A phenylalanine near the end of a helix, with leucines beside it and charged residues around it, marks this site on LolD, the ATP-binding protein of the bacterial lipoprotein-releasing system. The binder is a nanobody. All structures and effects on binding described here are computed predictions, with no bench measurement behind them.

Target sequence: MITIKGVKKNYGNTSVLKGIDATISKGDFITLVGASGAGKSTLLHLIAGLDTSTDGSIKFNGISLEDMTKSDLNTFRNSHVGLVFQFHNLLPELTALENTTLPKWIGGSMDDQAKARALELLELLGIADRADHLPSELSGGEQQRVALARALMNEPEILLADEPTGNLDSANAQAVHELLINLNEKFGQTIVVVTHNEALASLGNRHWKMTDGSLLQS

Starting nanobody: QLQLQESGPGLVKPSETLSLTCTVSGGSNNFRYSILGWIRQPPGKGLEWIGHIYGGENTYYNPSLENRVTISVDTSKNQFSLKLSSVTAADTAVYYCARATIATDDFDHRGQGTLVTVSS

A model of the two together, with the target as the first chain:
Amino acid sequence: MITIKGVKKNYGNTSVLKGIDATISKGDFITLVGASGAGKSTLLHLIAGLDTSTDGSIKFNGISLEDMTKSDLNTFRNSHVGLVFQFHNLLPELTALENTTLPKWIGGSMDDQAKARALELLELLGIADRADHLPSELSGGEQQRVALARALMNEPEILLADEPTGNLDSANAQAVHELLINLNEKFGQTIVVVTHNEALASLGNRHWKMTDGSLLQS
Amino acid sequence: QLQLQESGPGLVKPSETLSLTCTVSGGSNNFRYSILGWIRQPPGKGLEWIGHIYGGENTYYNPSLENRVTISVDTSKNQFSLKLSSVTAADTAVYYCARATIATDDFDHRGQGTLVTVSS
Repeated sequence: MITIKGVKKNYGNTSVLKGIDATISKGDFITLVGASGAGKSTLLHLIAGLDTSTDGSIKFNGISLEDMTKSDLNTFRNSHVGLVFQFHNLLPELTALENTTLPKWIGGSMDDQAKARALELLELLGIADRADHLPSELSGGEQQRVALARALMNEPEILLADEPTGNLDSANAQAVHELLINLNEKFGQTIVVVTHNEALASLGNRHWKMTDGSLLQS
Repeated sequence: QLQLQESGPGLVKPSETLSLTCTVSGGSNNFRYSILGWIRQPPGKGLEWIGHIYGGENTYYNPSLENRVTISVDTSKNQFSLKLSSVTAADTAVYYCARATIATDDFDHRGQGTLVTVSS
């Protein structure tokens, strides 16, 4: 699915990634851990096509992200990548259902079935009874479930999560962990999670550790 | 409104294959994140889980039946099916197709059911 080869990233004179080599296979559940500032979110953002490497290559199904135009990268992110962040970034004026449909709006493929799909995703994630609520009316755990539904809306080949439970109490964090496990185990969803949470870090089939811009795989 | 409807023969001879189809209507026409399954109720007995199919691809079957059961999906027709091979009179039951959710492990929608009798 994804091949990372010799990837480096600098911000000015600061070297953040120092040559990353890795592969992500379909159906992987990868946890990425390491100290704050080690480069974890930087690597995740490069894989997502949100930023560009200074050197090296990232290939998605054999196609180099570095060779894509800005328009091709936008299509890549919208069509192939689901993103979940520590801060959910739900639009406060949109309901849970409306937030969930945003990827179809952005991709220009909003149709009569998109609302039905969004509702089915909210049902899958156990929050359909909140579909007409605004983010201000949702708990943090409910907001993250909406963000997860939104991330799944375009049936992404890979789900990338950056500290997805970092703002949640332990009960809500556990509930989100179980949803991620089920998406991988029951639906074969490829997942990469950056986390400091020990329970979440122990999950998955592959474990990555980042130290000072270098990746250790096990 | 999501609706599930079972169809298929009501009578099957012993040793043959029971084959049922469930038509799903009123949904997104996309099974990628759907959990679809079959349950049955033998006469005078409780409900028995047969199996689920996740995302139209990954199946999990009741261990007591798994050697005889196949569940599959036809996304072009919004249908999923049950095949139960080598049937006996013990397989006489009302068969239901259903949908489940990860969050509760409960069926949130179920068809009206169809009686299948295994008899000579």

Numbering runs sequentially along each chain, without an antibody scheme, which makes that target phenylalanine Phe187. Each round edits the incumbent, meaning the best design so far.

## Round 1: Gly55

Changing glycine 55 to phenylalanine in CDR2 is expected to hurt. The glycine only grazes the target's Phe187, and with a ring in its place the model finds no reliable binding pose. The loop may need glycine's small size or backbone freedom, and the starting design stays.

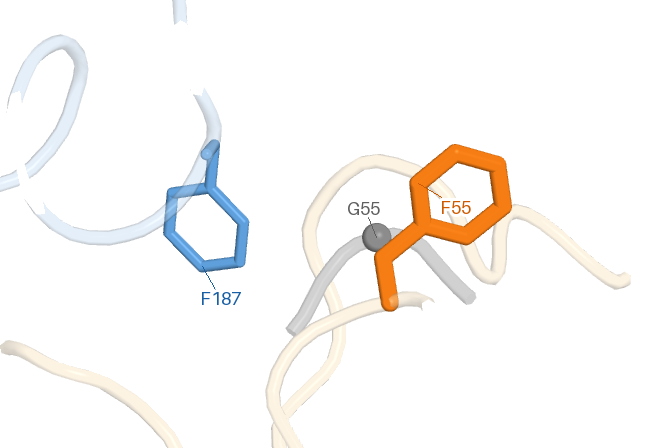
Glycine 55 to phenylalanine beside target Phe187, with the old residue in gray, the new in orange and the target in blue. The close-ups each come from a single predicted structure, whose polar contacts are dashed; only those that persist from model to model count as bonds in the text.

## Round 2: Asn30

With asparagine 30 to lysine in CDR1, the nanobody is expected to be a weaker binder. Asparagine rests against target Arg117 and hydrogen bonds to Glu155, whereas the variant cannot be placed with confidence. Lysine could in principle pair with the glutamate, but its charge may sit badly beside the arginine.

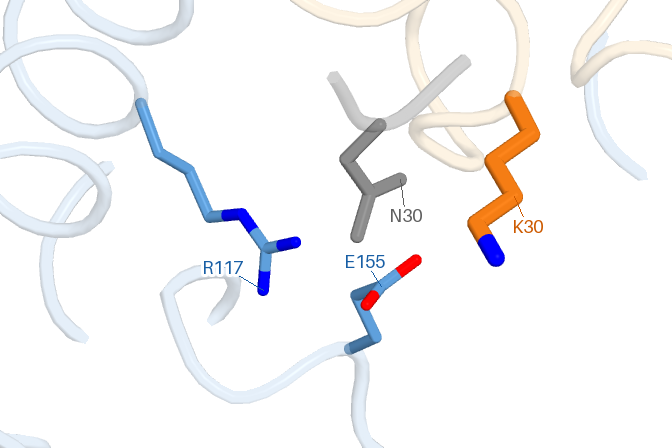
Asparagine 30 to lysine, with target Arg117 and Glu155.

## Round 3: Ile35

Editing isoleucine 35 to tryptophan in CDR1 is expected to hurt. Isoleucine lies against the target's Leu124 and Phe187, a hydrophobic match, and the edit leaves the pose uncertain. Tryptophan is hydrophobic too, so bulk or shape is the likelier problem.

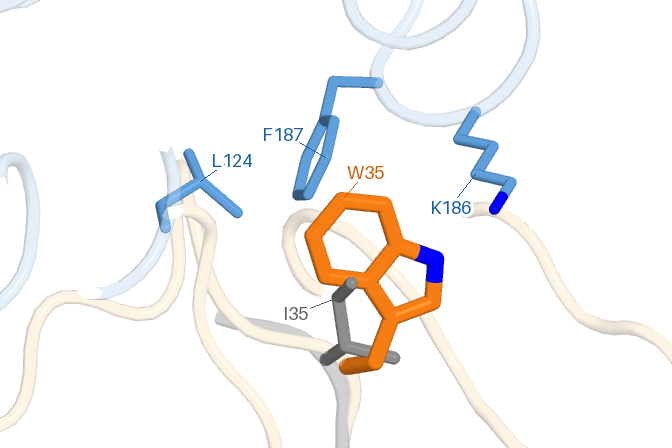
Isoleucine 35 to tryptophan, overlaid on the earlier pose, with target Leu124, Lys186 and Phe187.

## Round 4: Ile102

Isoleucine 102 to proline, in CDR3, is expected to give a weaker binder. The isoleucine contacts target Leu124, Asn182 and Phe187, while the proline variant yields no convincing complex. Proline has less reach and restricts the backbone, and either could disturb this packing.

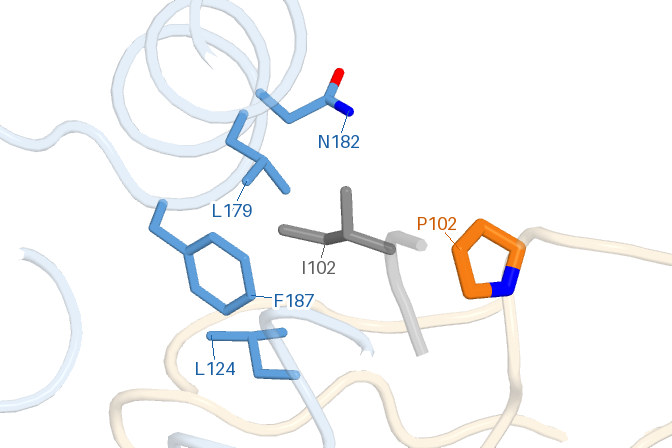
Isoleucine 102 to proline, overlaid on the earlier pose, with target Leu124, Leu179, Asn182 and Phe187.

## Round 5: Thr101

Next door in CDR3, threonine 101 to phenylalanine is expected to hurt. Threonine makes only glancing contact with target Glu123 and Leu124, yet the model loses confidence in the pose after the edit. A rigid ring may be hard to accommodate here.

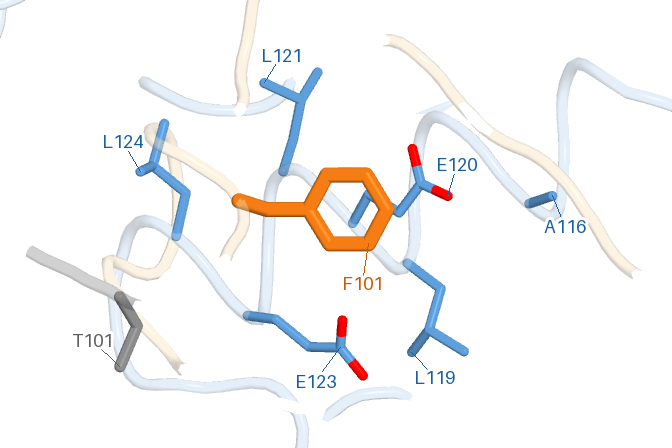
Threonine 101 to phenylalanine, overlaid on the earlier pose, near target Glu120, Glu123 and Leu124.

## Round 6: Ser28 and Arg32

Two CDR1 edits, serine 28 to tyrosine and arginine 32 to tyrosine, are together expected to make a weaker binder. Ser28 sits against target Ala116 and Arg117 and hydrogen bonds to Glu120 through both backbone and side chain. Arg32 lies along target Glu155 and bonds to the backbone of Phe187.

The variant has no dependable pose, and the blame cannot be divided between its edits. The starting design is still the incumbent.

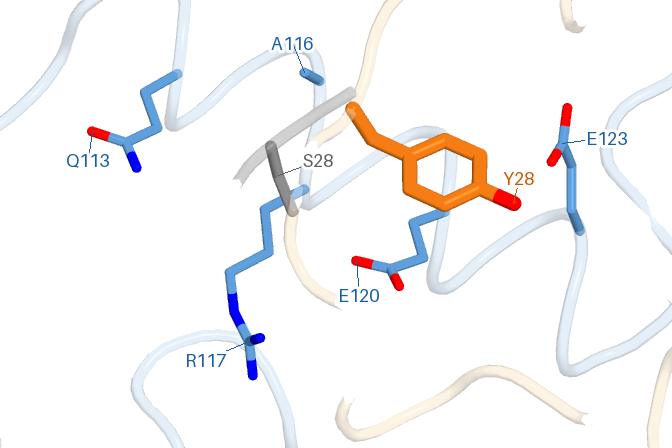
Serine 28 to tyrosine, with target Gln113, Ala116, Arg117, Glu120 and Glu123.

## Round 7: Tyr33

Changing tyrosine 33 to tryptophan in CDR1 is expected to help. Tyrosine nestles among target Leu121, Leu124, Leu152, Glu155 and Phe187 and hydrogen bonds to Gln189. Tryptophan keeps that packing, reaches Leu183 as well, and bonds to the backbone of Leu152 instead.

The larger indole probably fills this leucine-rich pocket better while offering its NH to a backbone carbonyl. Although the binder's Asn30 loses contact with target Arg117, Trp33 is carried forward.

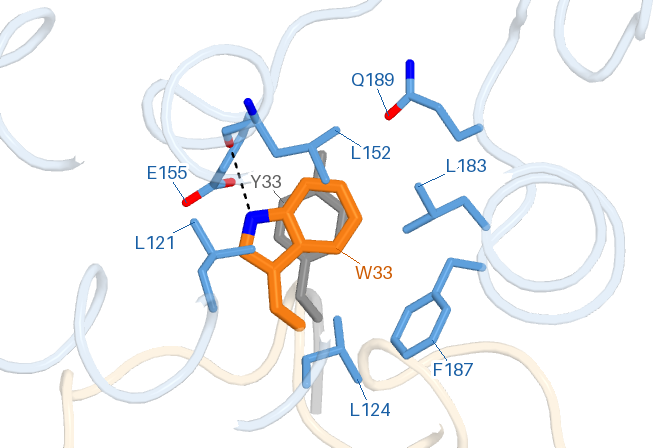
Tyrosine 33 to tryptophan among target Leu121, Leu124, Leu152, Glu155, Leu183, Phe187 and Gln189.

## Round 8: Asn29

Asparagine 29 to serine in CDR1 is expected to leave binding about the same. Asparagine touches target Gln113 and makes backbone and side-chain hydrogen bonds to it, while serine hardly reaches it. Those bonds seem to be worth little, perhaps because water can replace them. The incumbent keeps Asn29.

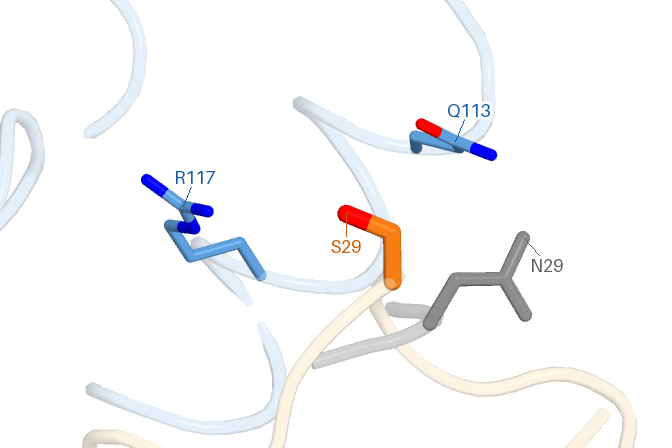
Asparagine 29 to serine, with target Gln113 and Arg117.

## Round 9: Tyr60

With tyrosine 60 to lysine in CDR2, the design is expected to be a stronger binder. Tyrosine only brushes target Glu185 and Lys186, and lysine holds no lasting contact, so direct interactions don't explain the result.

Elsewhere, binder Asn58 gains a hydrogen bond to the backbone of target Glu185, Ile102 meets target Leu183, and Asn30 returns to target Arg117. Binder Asn29 loses its bonds to target Gln113, and Trp33 slips off target Leu124. The interface may be settling differently, and Lys60 joins the incumbent.

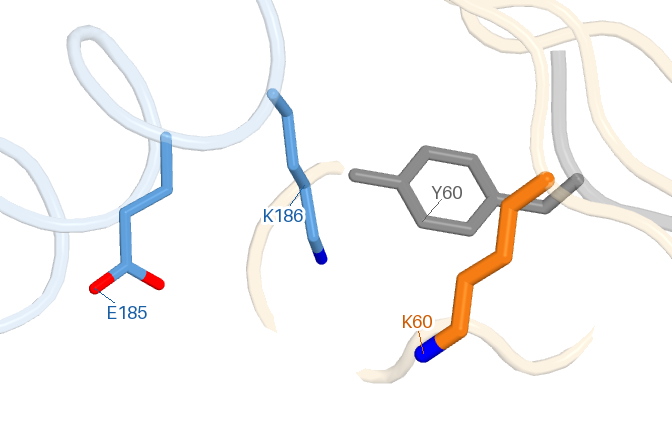
Tyrosine 60 to lysine, with target Glu185 and Lys186.

## Round 10: Ser34

Editing serine 34 to isoleucine in CDR1 is expected to help. Serine scarcely meets target Glu120 and Phe187, whereas isoleucine rests against Glu120. A glutamate has methylene groups below its charge, which plausibly suit a nonpolar neighbor. The binder's Trp33 also regains target Leu124 while giving up Leu183. Ile34 is kept.

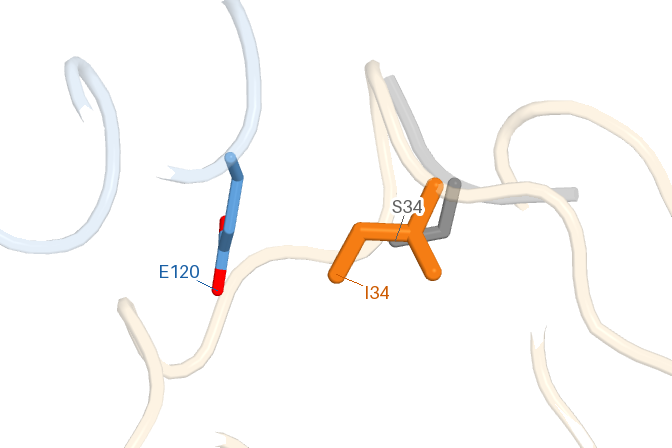
Serine 34 to isoleucine beside target Glu120.

## Round 11: Ser28

Serine 28 to lysine is expected to produce a weaker binder, so the serine stays. Its hydrogen bonds to target Glu120 and its close fit against Ala116 and Arg117 give way to faint contact with Gln113 and Arg117. No salt bridge to Glu120 appears. Lysine is probably too long to tuck against this helix, and Arg117 may repel it.

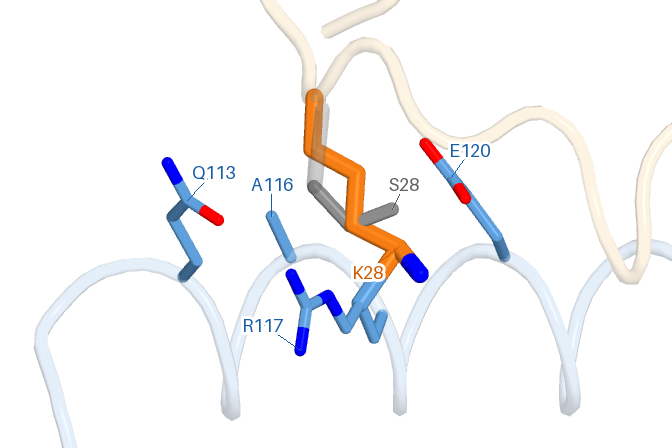
Serine 28 to lysine, with target Gln113, Ala116, Arg117 and Glu120.

## Round 12: Trp33

Returning tryptophan 33 to tyrosine is expected to hurt. On the target, tyrosine picks up Glu155 and the hydrogen bond to Gln189, but loses Arg117, Leu124 and the bond to the Leu152 backbone. This agrees with round 7 and suggests that the preference for an indole survives the intervening edits. Trp33 remains.

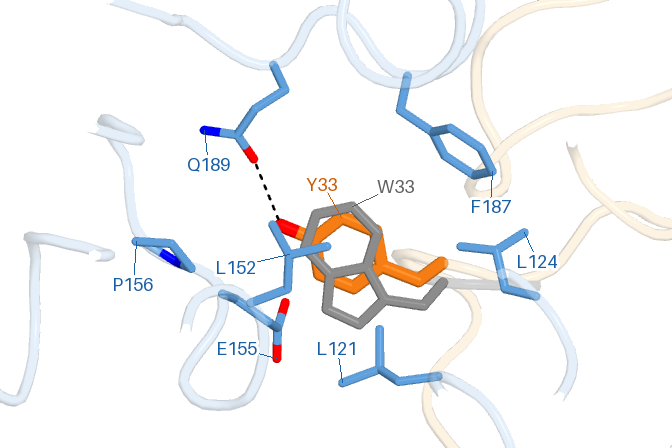
Tryptophan 33 to tyrosine among target Leu121, Leu124, Leu152, Glu155, Phe187 and Gln189.

## Round 13: Arg32

After arginine 32 to asparagine, the nanobody is expected to be a far weaker binder. Asparagine still touches target Glu155 and even hydrogen bonds to it, but arginine's bond to the Phe187 backbone is gone. Binder Ile102 also loses a backbone bond to target Lys186, while Asn29 gains one to target Gln113.

Arginine's reach, and perhaps its charge near Glu155, appear to matter more than the replacement bonds. The incumbent is unchanged.

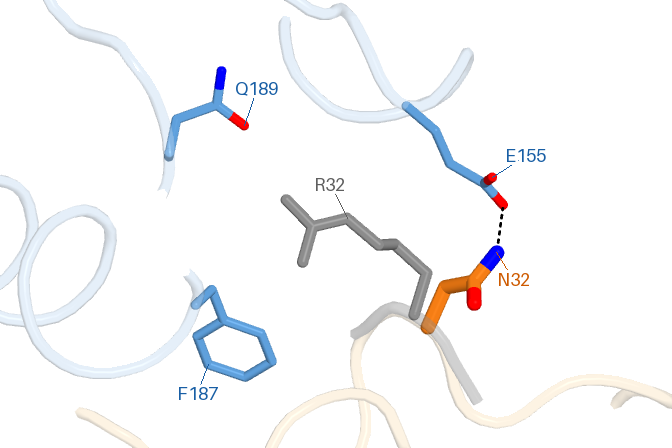
Arginine 32 to asparagine, with target Glu155, Phe187 and Gln189.

## Round 14: Ile34

Changing isoleucine 34 to histidine is expected to hurt. Histidine keeps the contact with target Glu120 and adds a hydrogen bond to it, and the backbone of binder Asn29 gains a bond to target Gln113. The contacts alone don't account for the outcome. Possibly the new bonds fail to repay the cost of stripping water from a polar ring. Ile34 stays.

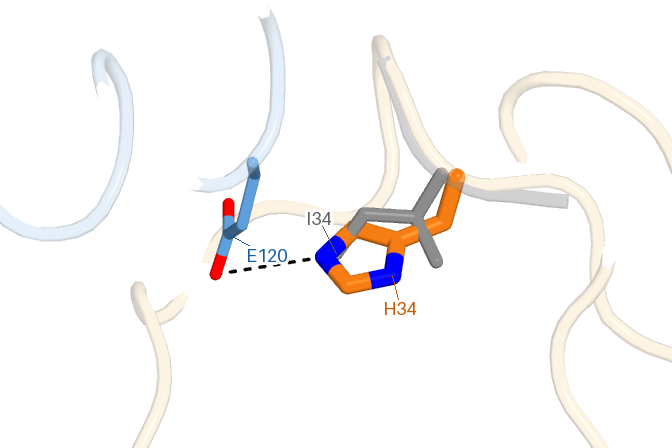
Isoleucine 34 to histidine beside target Glu120.

## Round 15: Thr101 and Ala103

Threonine 101 to arginine and alanine 103 to valine, both in CDR3, are together expected to give a stronger binder. Threonine skims target Glu123 and Leu124, and arginine finds no stable partner. Alanine is only just in touch with target Asn182 and Lys186, whereas valine leans on Glu178 and bonds to Lys186 through its own backbone.

The visible gains are at position 103, but arginine could contribute longer-range attraction to the target's glutamates. Neither edit is tested alone, and both are carried forward.

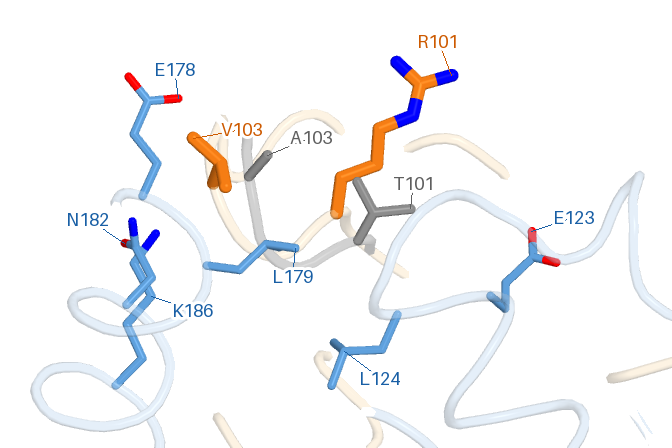
Threonine 101 to arginine and alanine 103 to valine, with target Glu123, Leu124, Glu178, Leu179, Asn182 and Lys186.

## Round 16: Asn29 and Val103

Combining asparagine 29 to valine with valine 103 to asparagine is expected to hurt badly. Position 29 loses its slight contact with target Gln113. Asn103 lies against target Glu178 and Leu179 and hydrogen bonds to Asn182 and the backbones of Ala175 and Leu179, but lacks valine's bond to Lys186.

CDR1 contacts also rearrange. Ser28 comes off target Ala116 and Arg117, Asn30 switches its hydrogen bond from target Glu155 to Arg117, and Phe31 meets target Arg117 and Leu121. That shift may outweigh the new bonds, though it cannot be assigned to either edit. Neither is kept.

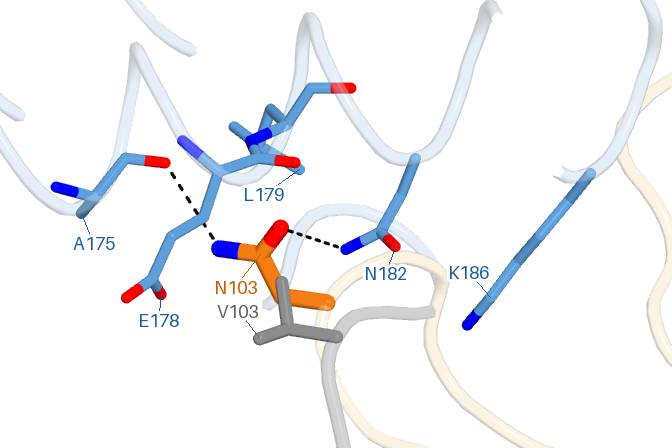
Valine 103 to asparagine, with target Ala175, Glu178, Leu179, Asn182 and Lys186.

## What the predictions favor

The best design is the incumbent from round 15, which differs from the start by Trp33, Ile34, Lys60, Arg101 and Val103. Its interface is confidently modelled, and it is expected to be a far stronger binder than the starting nanobody.

Final sequence: QLQLQESGPGLVKPSETLSLTCTVSGGSNNFRWIILGWIRQPPGKGLEWIGHIYGGENTKYNPSLENRVTISVDTSKNQFSLKLSSVTAADTAVYYCARARIVTDDFDHRGQGTLVTVSS

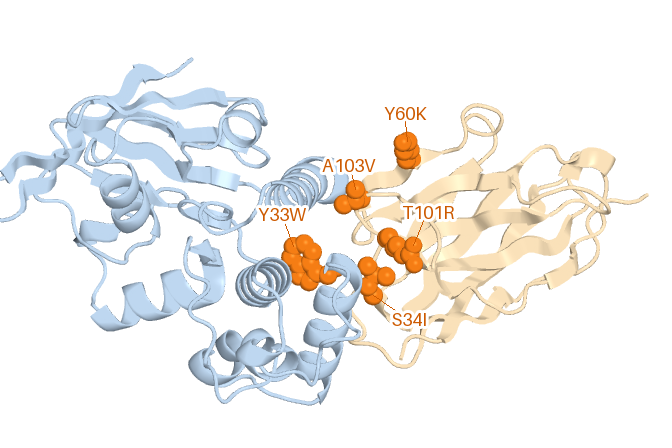
The whole final complex, with LolD in pale blue, the nanobody in pale orange and side chains that differ from the start as orange spheres.

The predictions favor a hydrophobic center built around the target's Phe187 and nearby leucines. On the binder, that means tryptophan at 33 to fill the pocket, isoleucines at 35 and 102 against target Leu124 and Phe187, and another isoleucine at 34 along target Glu120.

Around that center, they favor polar side chains of suitable length: a small serine at 28 for target Glu120, asparagine at 30 for target Glu155, and a long arginine at 32 for the Phe187 backbone. The binder's Arg99 and Asp105 form salt bridges with target Glu123 and Lys186 respectively, though neither is varied. Lysine at 60 is preferred without a direct contact, and Arg101 and Val103 are supported only as a pair.

The models argue against large aromatics at 35, 55 and 101, proline at 102, lysine at 28 or 30, and shortening Arg32 to asparagine. Be wary, too, of choosing an edit just because it adds hydrogen bonds, since the variants carrying Asn32, His34 and Asn103 all make new ones and are all expected to be weaker binders.